# A nanobody against a four helix bundle protein

The target was a four helix bundle protein, and the sequence used may represent just one domain of it. The site lay mainly along its helices, where hydrophobic side chains sit among polar and charged ones.

Target sequence: MRDFRKYDVWALSHQLALEVYKITSEFPSSEKFQLTSQMQRAAYSIPSNIAEGCGRDSDKDFNRFLHIALGSAHELEYFFILAKDLSFINVQKQKEL

Starting nanobody: QVQLQESGGGLVQAGGSLRLSCAASGRTISIPYVGWFRQAPGKEREFVAAITMVLGLTKYVDSVKGRFTISRDNSKNTVYLEMNSLKPEDTAVYYCGAPREFSLNLDILEDFDYWGQGTQVTVSS

Backbone model:
């Protein structure tokens, strides 16, 4: 089994998830159960699926969870675009993420 | 097949800045990340920085943190390495590379399958 803590992508995506929580705390409270929650879910899904894949016995299962993590990464990319266009995130904060 | 081409190298005085570009062409849709490596005369090629293409997650070697910035422009299939506060020790040929398949570590030289021709960066004191 793989130790997910040793992988760059897990560590970086974990830190990204922490930043998403920080940024979405500034969103309007009306979004608490909508955009805020969806962005947070997409963000933590990346490192969580990498970690689950690392716990699998077969390379097929490992690869399947990496593809799920990639899907969450694409979803989060869209949410950054949406949040920027709604002016919840300024351009400088998006570039820092 | 992916083609990578570096540009932007040159001669600069210590403390100066340069911006390198890595333009990708061909079957670029599957490139998961791009890395910059450098090779000084008589030394092995070493990792400098990498960026993932979907979310822009970055990793740097410790010796360049705070001085170099990697970024990407997906609309142009181009990755940039902005080098500030350059030191003579940064003198090397800089290569950009891309793997064929995603790897969970971004700095493993052997995981990179496609390489550019290299661009020379020389920092004079």
């Amino acid at each position: 089994m793989r130790d997910f803590r040793k992988y760059d992508v897990w560590a970086l995506s974990h830190q990204l998830a922490l930043e998403v929580y920080k940024i979405t705390s500034e969103f309007p409270s009306s979004e608490k159960f909508q955009l805020t929650s969806q962005m947070q879910r997409a963000a933590y899904s990346i490192p969580s699926n990498i970690a689950e894949g690392c716990g699998r016995d077969s390379d097929k299962d490992f690869n399947r969870f990496l593809h799920i993590a990639l899907g969450s990464a694409h979803e989060l990319e869209y949410f950054f675009i949406l949040a920027k266009d709604l002016s919840f995130i300024n351009v400088q904060k998006q570039k820092e993420l | 097949q992916v083609q990578l081409q570096e540009s932007g190298g040159g001669l600069v005085q210590a403390g100066g800045s340069l911006r390198l570009s890595c333009a990708a062409s061909g079957r670029t849709i599957s490139i998961p990340y791009v890395g910059w490596f450098r090779q000084a005369p008589g030394k092995e090629r070493e990792f400098v920085a990498a960026i993932t293409m979907v979310l822009g997650l970055t990793k740097y070697v410790d010796s360049v943190k705070g001085r170099f910035t990697i970024s990407r422009d997906n609309s142009k299939n181009t990755v940039y390495l902005e080098m500030n506060s350059l030191k003579p020790e940064d003198t090397a040929v800089y290569y950009c590379g891309a793997p064929r398949e995603f790897s969970l570590n971004l700095d493993i030289l052997e995981d990179f399958d496609y390489w550019g021709q290299g661009t020379q960066v020389t920092v004079s004191s």

Residues are numbered sequentially along each chain, not by an antibody scheme. All structures and binding effects described here were computed, and none was measured in a laboratory.

The starting nanobody engaged the site with two loops. CDR2 rested on a surface including target Leu12, Leu16, Ala73 and Glu77, and its Lys59 formed a salt bridge with target Asp8. CDR3 covered target Tyr7, Asp8, Val9, Phe62 and Leu66. Each mutant combined several swaps in the nanobody and was compared with the baseline, the best design up to that point.

## CDR2 and its neighbouring loops

With the CDR2 swaps Met53Arg and Val54Ile, interaction with the target was predicted to be favoured. Met53 had made no steady contact, whereas arginine just reached target Glu77. Ile54 kept the valine's packing on target Ala73 and His74, though not on Glu77. That glutamate gained a hydrogen bond from the backbone of binder Leu55 and a salt bridge with Arg72 of the binder's framework. Better pairing of its negative charge may explain the gain. This mutant became the baseline.

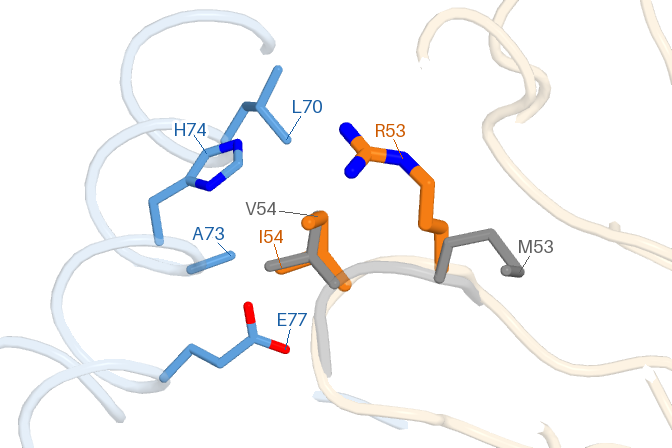
Met53Arg and Val54Ile near target Leu70, Ala73, His74 and Glu77, with old side chains in gray, new ones in orange and target residues in blue. The close-ups each come from a single predicted structure, whose polar contacts are dashed; the text counts only contacts that most of the models share.

Carrying Leu57Gln in CDR2 and Phe102Leu in CDR3, the binder was expected to attach far less firmly. Leu57 had lain against target Leu12 and Leu16, while Phe102 had no steady contact in this baseline. The mutant could not be placed reliably on the target, so no new contacts were available to explain the loss. The baseline stood.

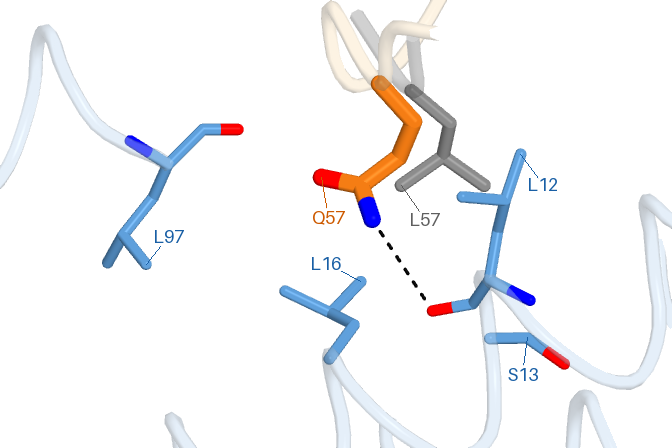
Leu57Gln beside target Leu12, Ser13, Leu16 and Leu97.

Pro32Glu and Tyr33Phe in CDR1, together with Leu55Gly in CDR2, made the nanobody bind far better in the model. Unlike the proline, Glu32 reached the target, resting on Leu70 and hydrogen bonding to His74. Position 33 made no steady contact before or after. Gly55 gave up the leucine's broad contact with target Leu16, Ala73, Leu76, Glu77 and Phe80, and its backbone bonded to that of target Leu97 instead of to Glu77.

Binder Arg53 now hydrogen bonded to target His74 and replaced Arg72 in the salt bridge to target Glu77, which Ile54 also touched. The small, flexible glycine may have let the loop settle differently, although its share of the gain was not isolated. All three swaps were kept.

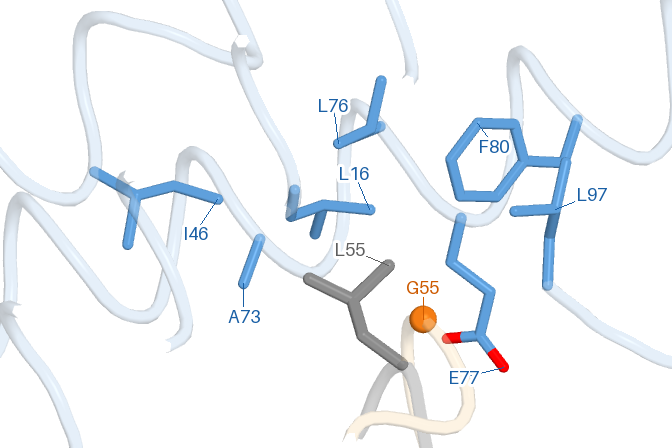
Leu55Gly among target residues including Leu16, Ala73, Glu77, Phe80 and Leu97.

When Ser30Arg, Leu57Gln, Phe102Leu and Phe112Tyr were introduced, predicted binding improved. Positions 30 and 112 had no steady target contact in either form. Gln57 still lay on target Leu12 and Leu16, and added a hydrogen bond to the Leu12 backbone, showing how glutamine can pack with its stem and bond with its tip. In this baseline Phe102 had touched target Val9 and Leu66; the leucine touched Leu66 and His67. Binder Glu32 lost its bond to target His74.

All four swaps entered the baseline. Two of them had fared very poorly as a pair earlier, so their effect evidently depended on the surrounding sequence.

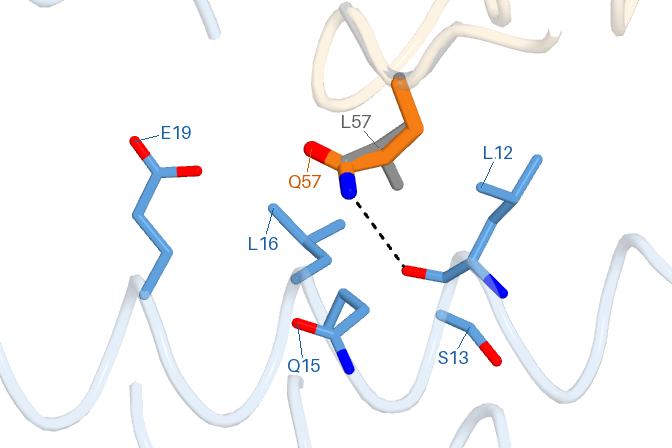
Leu57Gln beside target Leu12, Ser13, Gln15, Leu16 and Glu19.

## CDR3 and the patch around target Asp8 and Val9

Once Thr58Val and Leu104His were introduced, the nanobody became a far weaker predicted binder. Thr58, in CDR2, had only grazed target Leu12. Leu104 had nestled among target Tyr7, Val9, Phe62 and Leu66, pairing its backbone with those of Asp8 and Val9. No dependable complex emerged for the mutant. A polar imidazole ring plausibly suited this hydrophobic patch poorly, and both swaps were dropped.

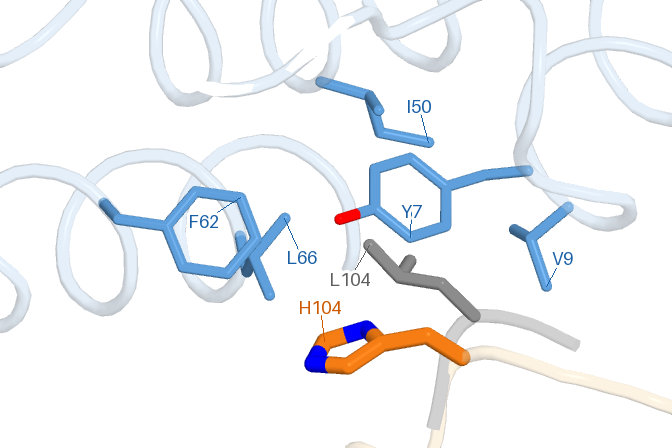
Leu104His, laid onto the baseline pose, among target Tyr7, Val9, Ile50, Phe62 and Leu66.

After Asn105Met and Asp107Leu, modelled binding moved sharply downward. Met105 preserved the asparagine's packing on target Tyr7 and Asp8 but lost its hydrogen bond to the Asp8 backbone. Leu107 removed a negative charge from beside target Asp8, yet scarcely touched it. New hydrogen bonds from binder Glu32 and Gln57 to target His74 and Glu19, respectively, did not compensate. The lost backbone bond, or hydrophobic groups beside a carboxylate, may have been costly. The baseline was unchanged.

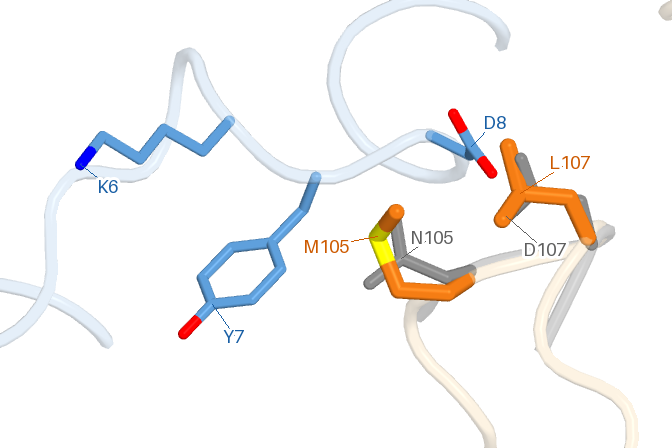
Asn105Met and Asp107Leu near target Lys6, Tyr7 and Asp8.

With Ser103Arg and Asp107Thr, the computed interaction was favoured. Arg103, like the serine, only brushed target Val9. Thr107 made little contact with target Asp8, but it removed the like charge while remaining small and polar. Binder Leu104 extended its packing to target Ile50, and Asn105 lost its packing on target Tyr7. Relief of repulsion is a reasonable explanation, though the preceding mutant showed that removing this charge did not guarantee a gain. Both swaps were carried forward.

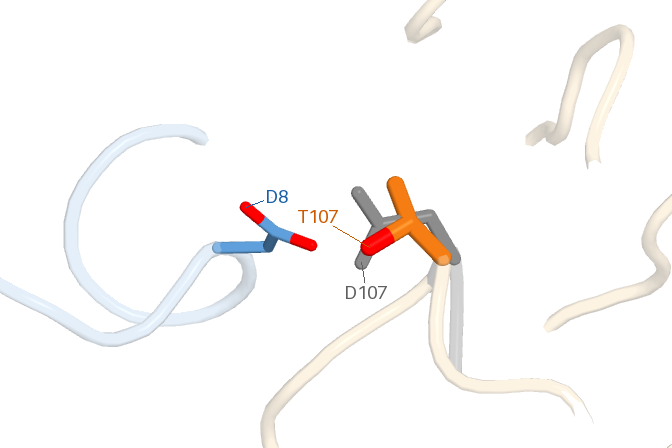
Asp107Thr beside target Asp8.

## The CDR2 and CDR3 faces of the interface

Carrying Thr52Ser and Leu102Phe, the binder was predicted to attach much less firmly. Ser52 lost the threonine's light touch on target Leu12. Leu102 by now lay on target Leu66, His67 and Leu70, whereas phenylalanine met Val9 and Leu66. Binder Phe33 and Gln57 gained contacts with target Val9 and Gln15, respectively. However, binder Leu104 left target Ile50, and Arg72 lost hydrogen bonds it had been making to the backbone of target Lys95 and Glu96. Changes this widespread suggested a shift in how the nanobody sat. Neither swap was kept.

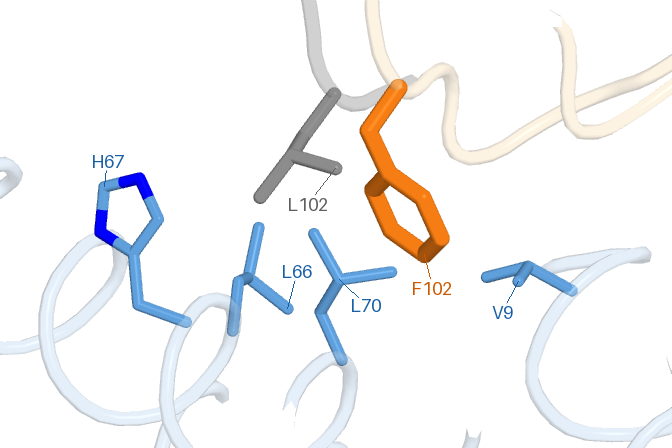
Leu102Phe near target Val9, Leu66, His67 and Leu70.

Thr52Gly, Ile54Thr, Gly55Pro and Leu106Phe together made predicted binding far worse. In the baseline, Thr52 grazed target Leu12, Ile54 covered target Ala73, His74 and Glu77, and Gly55 bonded to target Leu97. Leu106 leaned on target Asp8 and bonded to it through its backbone. The mutant had no credible placement and was discarded. Proline restricts the backbone and lacks an amide hydrogen, so it may have disturbed CDR2, but any of the swaps could have contributed.

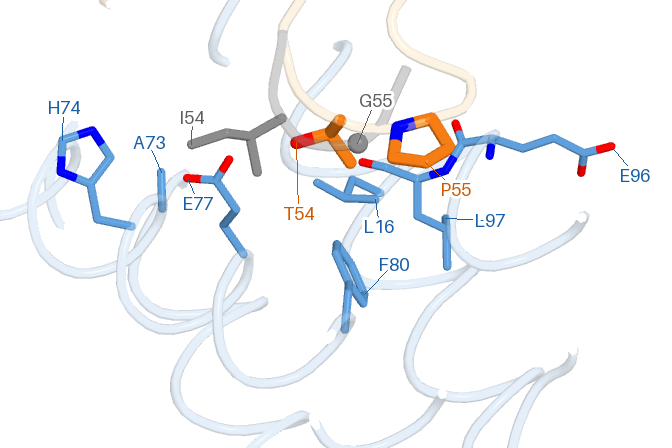
Ile54Thr and Gly55Pro, laid onto the baseline pose, near target Ala73, His74, Glu77 and Leu97.

When Leu106Glu and Thr107Asn were introduced, binding was expected to weaken greatly. Both original residues had bordered target Asp8, the leucine closely and the threonine lightly. The mutant's position on the target remained uncertain. Glutamate would have brought negative charge back beside Asp8, making repulsion a likely contributor. The baseline was retained.

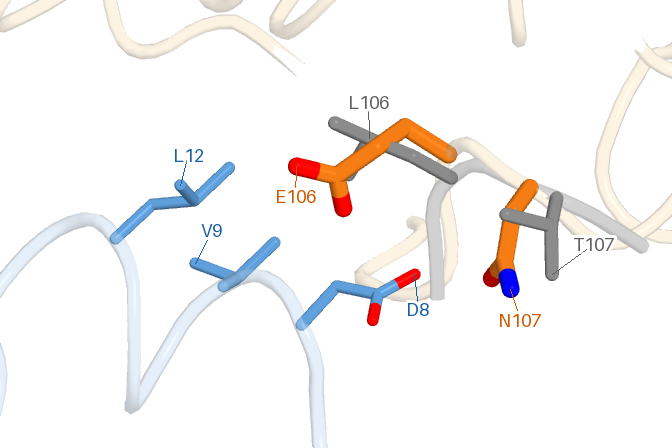
Leu106Glu and Thr107Asn, laid onto the baseline pose, near target Asp8, Val9 and Leu12.

Once Gly55Asn and Leu104Thr were in place, the nanobody became a much weaker binder in the model. No trustworthy complex was found. Threonine is shorter and more polar than leucine, and probably could not fill the patch formed by target Tyr7, Val9, Ile50, Phe62 and Leu66. Asparagine may also have crowded the spot where Gly55 met the backbone of target Leu97. These swaps were set aside.

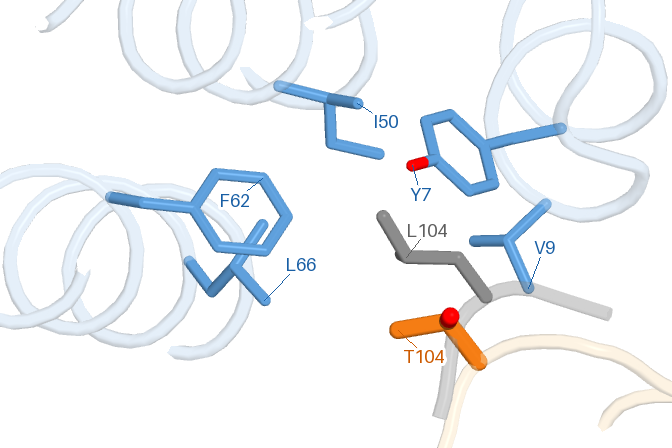
Leu104Thr, laid onto the baseline pose, among target Tyr7, Val9, Ile50, Phe62 and Leu66.

After Arg53Ser and Leu104Asp, predicted binding fell steeply. This mutant also lacked a reliable binding mode. Serine could not reproduce the reach or charge with which Arg53 had engaged target His74 and Glu77. Aspartate would have put a carboxylate into the hydrophobic patch, close to target Asp8. Either could account for the loss, and the baseline stayed.

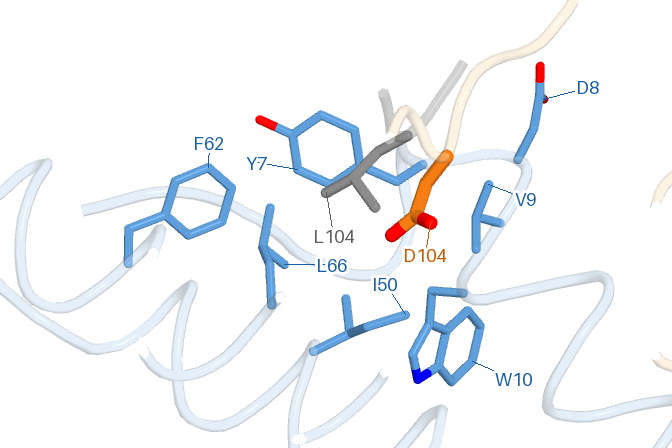
Leu104Asp, laid onto the baseline pose, among target residues including Tyr7, Asp8, Val9 and Phe62.

With Gln57Phe and Leu106Gly, interaction was computed to be strongly disfavoured. The model gave no convincing arrangement of the two proteins. A rigid ring may have been too bulky where Gln57 lay on target Leu12 and Leu16. Glycine, meanwhile, removed the side chain that rested on target Asp8 and may have loosened CDR3. Neither was adopted.

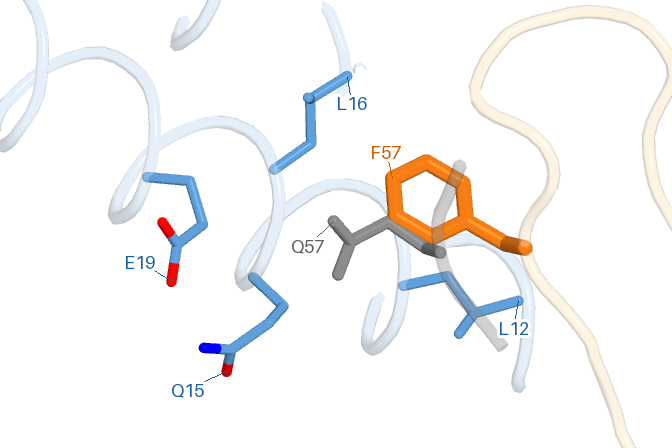
Gln57Phe, laid onto the baseline pose, beside target Leu12, Gln15, Leu16 and Glu19.

Carrying Arg53Val, Gly55Leu, Leu102Asp and Leu104Val, the binder was expected to hold the target far less firmly. It could not be positioned with confidence and was rejected. The swaps removed the charge paired with target Glu77, restored bulk beside target Leu97, placed an acid where leucine had met target Leu66 and Leu70, and shortened the side chain reaching target Ile50 and Phe62. Their individual costs could not be separated.

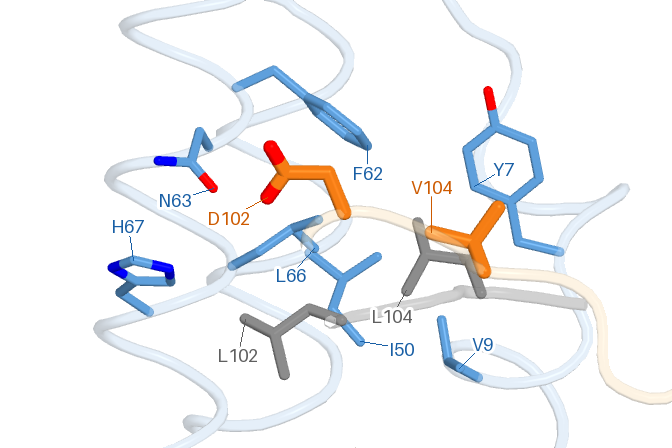
Leu102Asp and Leu104Val, laid onto the baseline pose, near target Val9, Ile50, Phe62, Leu66 and His67.

## Contacts along the target backbone

Gly56Leu and Thr58Ser, both in CDR2, made the nanobody bind far worse in the prediction. Gly56 had only skimmed target Glu96 and Leu97. Leucine packed against target Lys95, Glu96 and Leu97 and made a backbone hydrogen bond with Leu97. Position 58 still grazed target Leu12, and binder Asn105 regained contact with target Tyr7. However, binder Arg72 lost its hydrogen bonds to the backbone of target Lys95, Glu96 and Leu97. The leucine may have displaced interactions worth more than those it added. The baseline was kept.

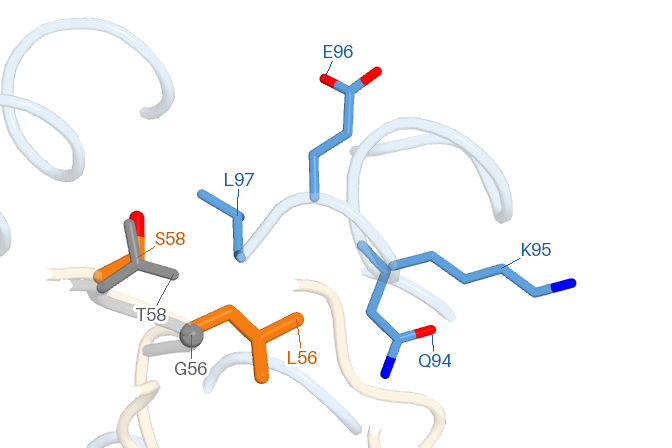
Gly56Leu and Thr58Ser, shown with target Gln94, Lys95, Glu96 and Leu97.

When Lys59Ile and Leu104Ile were introduced, modelled binding weakened greatly. Ile59 hardly touched target Asp8, losing the lysine's packing and salt bridge. Ile104 kept the backbone bonds to target Asp8 and Val9 and most of the leucine's packing, but missed target Ile50. Binder Leu106 no longer packed on target Asp8, while Gln57 gained contact with target Gln15. The lost charge pair seemed a likely cause, perhaps compounded by isoleucine's different branching at position 104. Neither swap was retained.

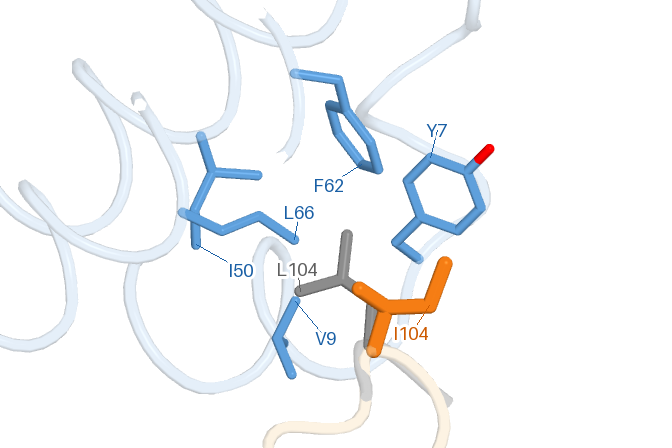
Leu104Ile among target Tyr7, Val9, Ile50, Phe62 and Leu66.

## The resulting complex

The best design overall was the baseline established by Ser103Arg and Asp107Thr. It also carried Ser30Arg, Pro32Glu, Tyr33Phe, Met53Arg, Val54Ile, Leu55Gly, Leu57Gln, Phe102Leu and Phe112Tyr. Its interface was modelled with confidence, and it was predicted to bind far better than the starting nanobody.

Final nanobody: QVQLQESGGGLVQAGGSLRLSCAASGRTIRIEFVGWFRQAPGKEREFVAAITRIGGQTKYVDSVKGRFTISRDNSKNTVYLEMNSLKPEDTAVYYCGAPRELRLNLTILEDYDYWGQGTQVTVSS

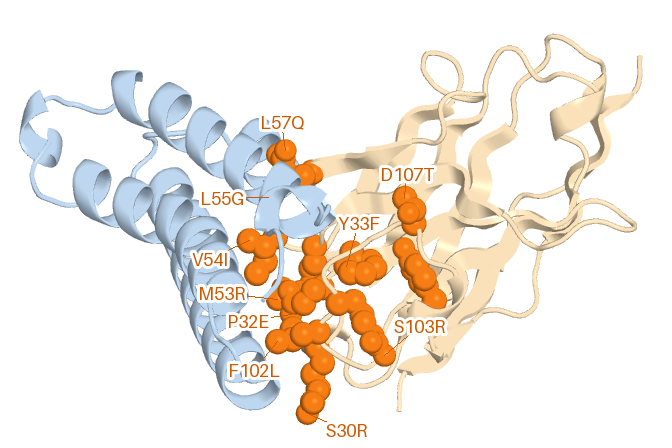
The whole final complex, with the target in pale blue, the binder in pale orange and side chains that differ from the start as orange spheres.

## What the target wants from a binder

Because swaps were always made in groups, the preferences at single positions are inferences. In CDR3, the predictions favoured leucine at 104, filling the patch of target Tyr7, Val9, Ile50, Phe62 and Leu66 while its backbone paired with Asp8 and Val9. Every mutant that replaced it fared far worse. They also favoured leucine at 102, against target Leu66, His67 and Leu70, with CDR1 Glu32 also resting on Leu70.

Around target Asp8, the favoured binder residues were a positive Lys59, a hydrogen-bonding Asn105, a packing Leu106 and a small, neutral Thr107. In CDR2, they were Arg53 for target His74 and Glu77, a hydrophobic Ile54 over target Ala73, and Gln57 along target Leu12 and Leu16. Glycines at 55 and 56 appeared to leave room for the end of the target chain, whose backbone bonded to binder Gly55 and Arg72. That end might behave differently if the full protein continues beyond it.

The predictions argued against acidic side chains beside target Asp8, polar or shortened ones at binder position 104, added bulk at 55 to 57, and loss of the positive charges at 53 and 59.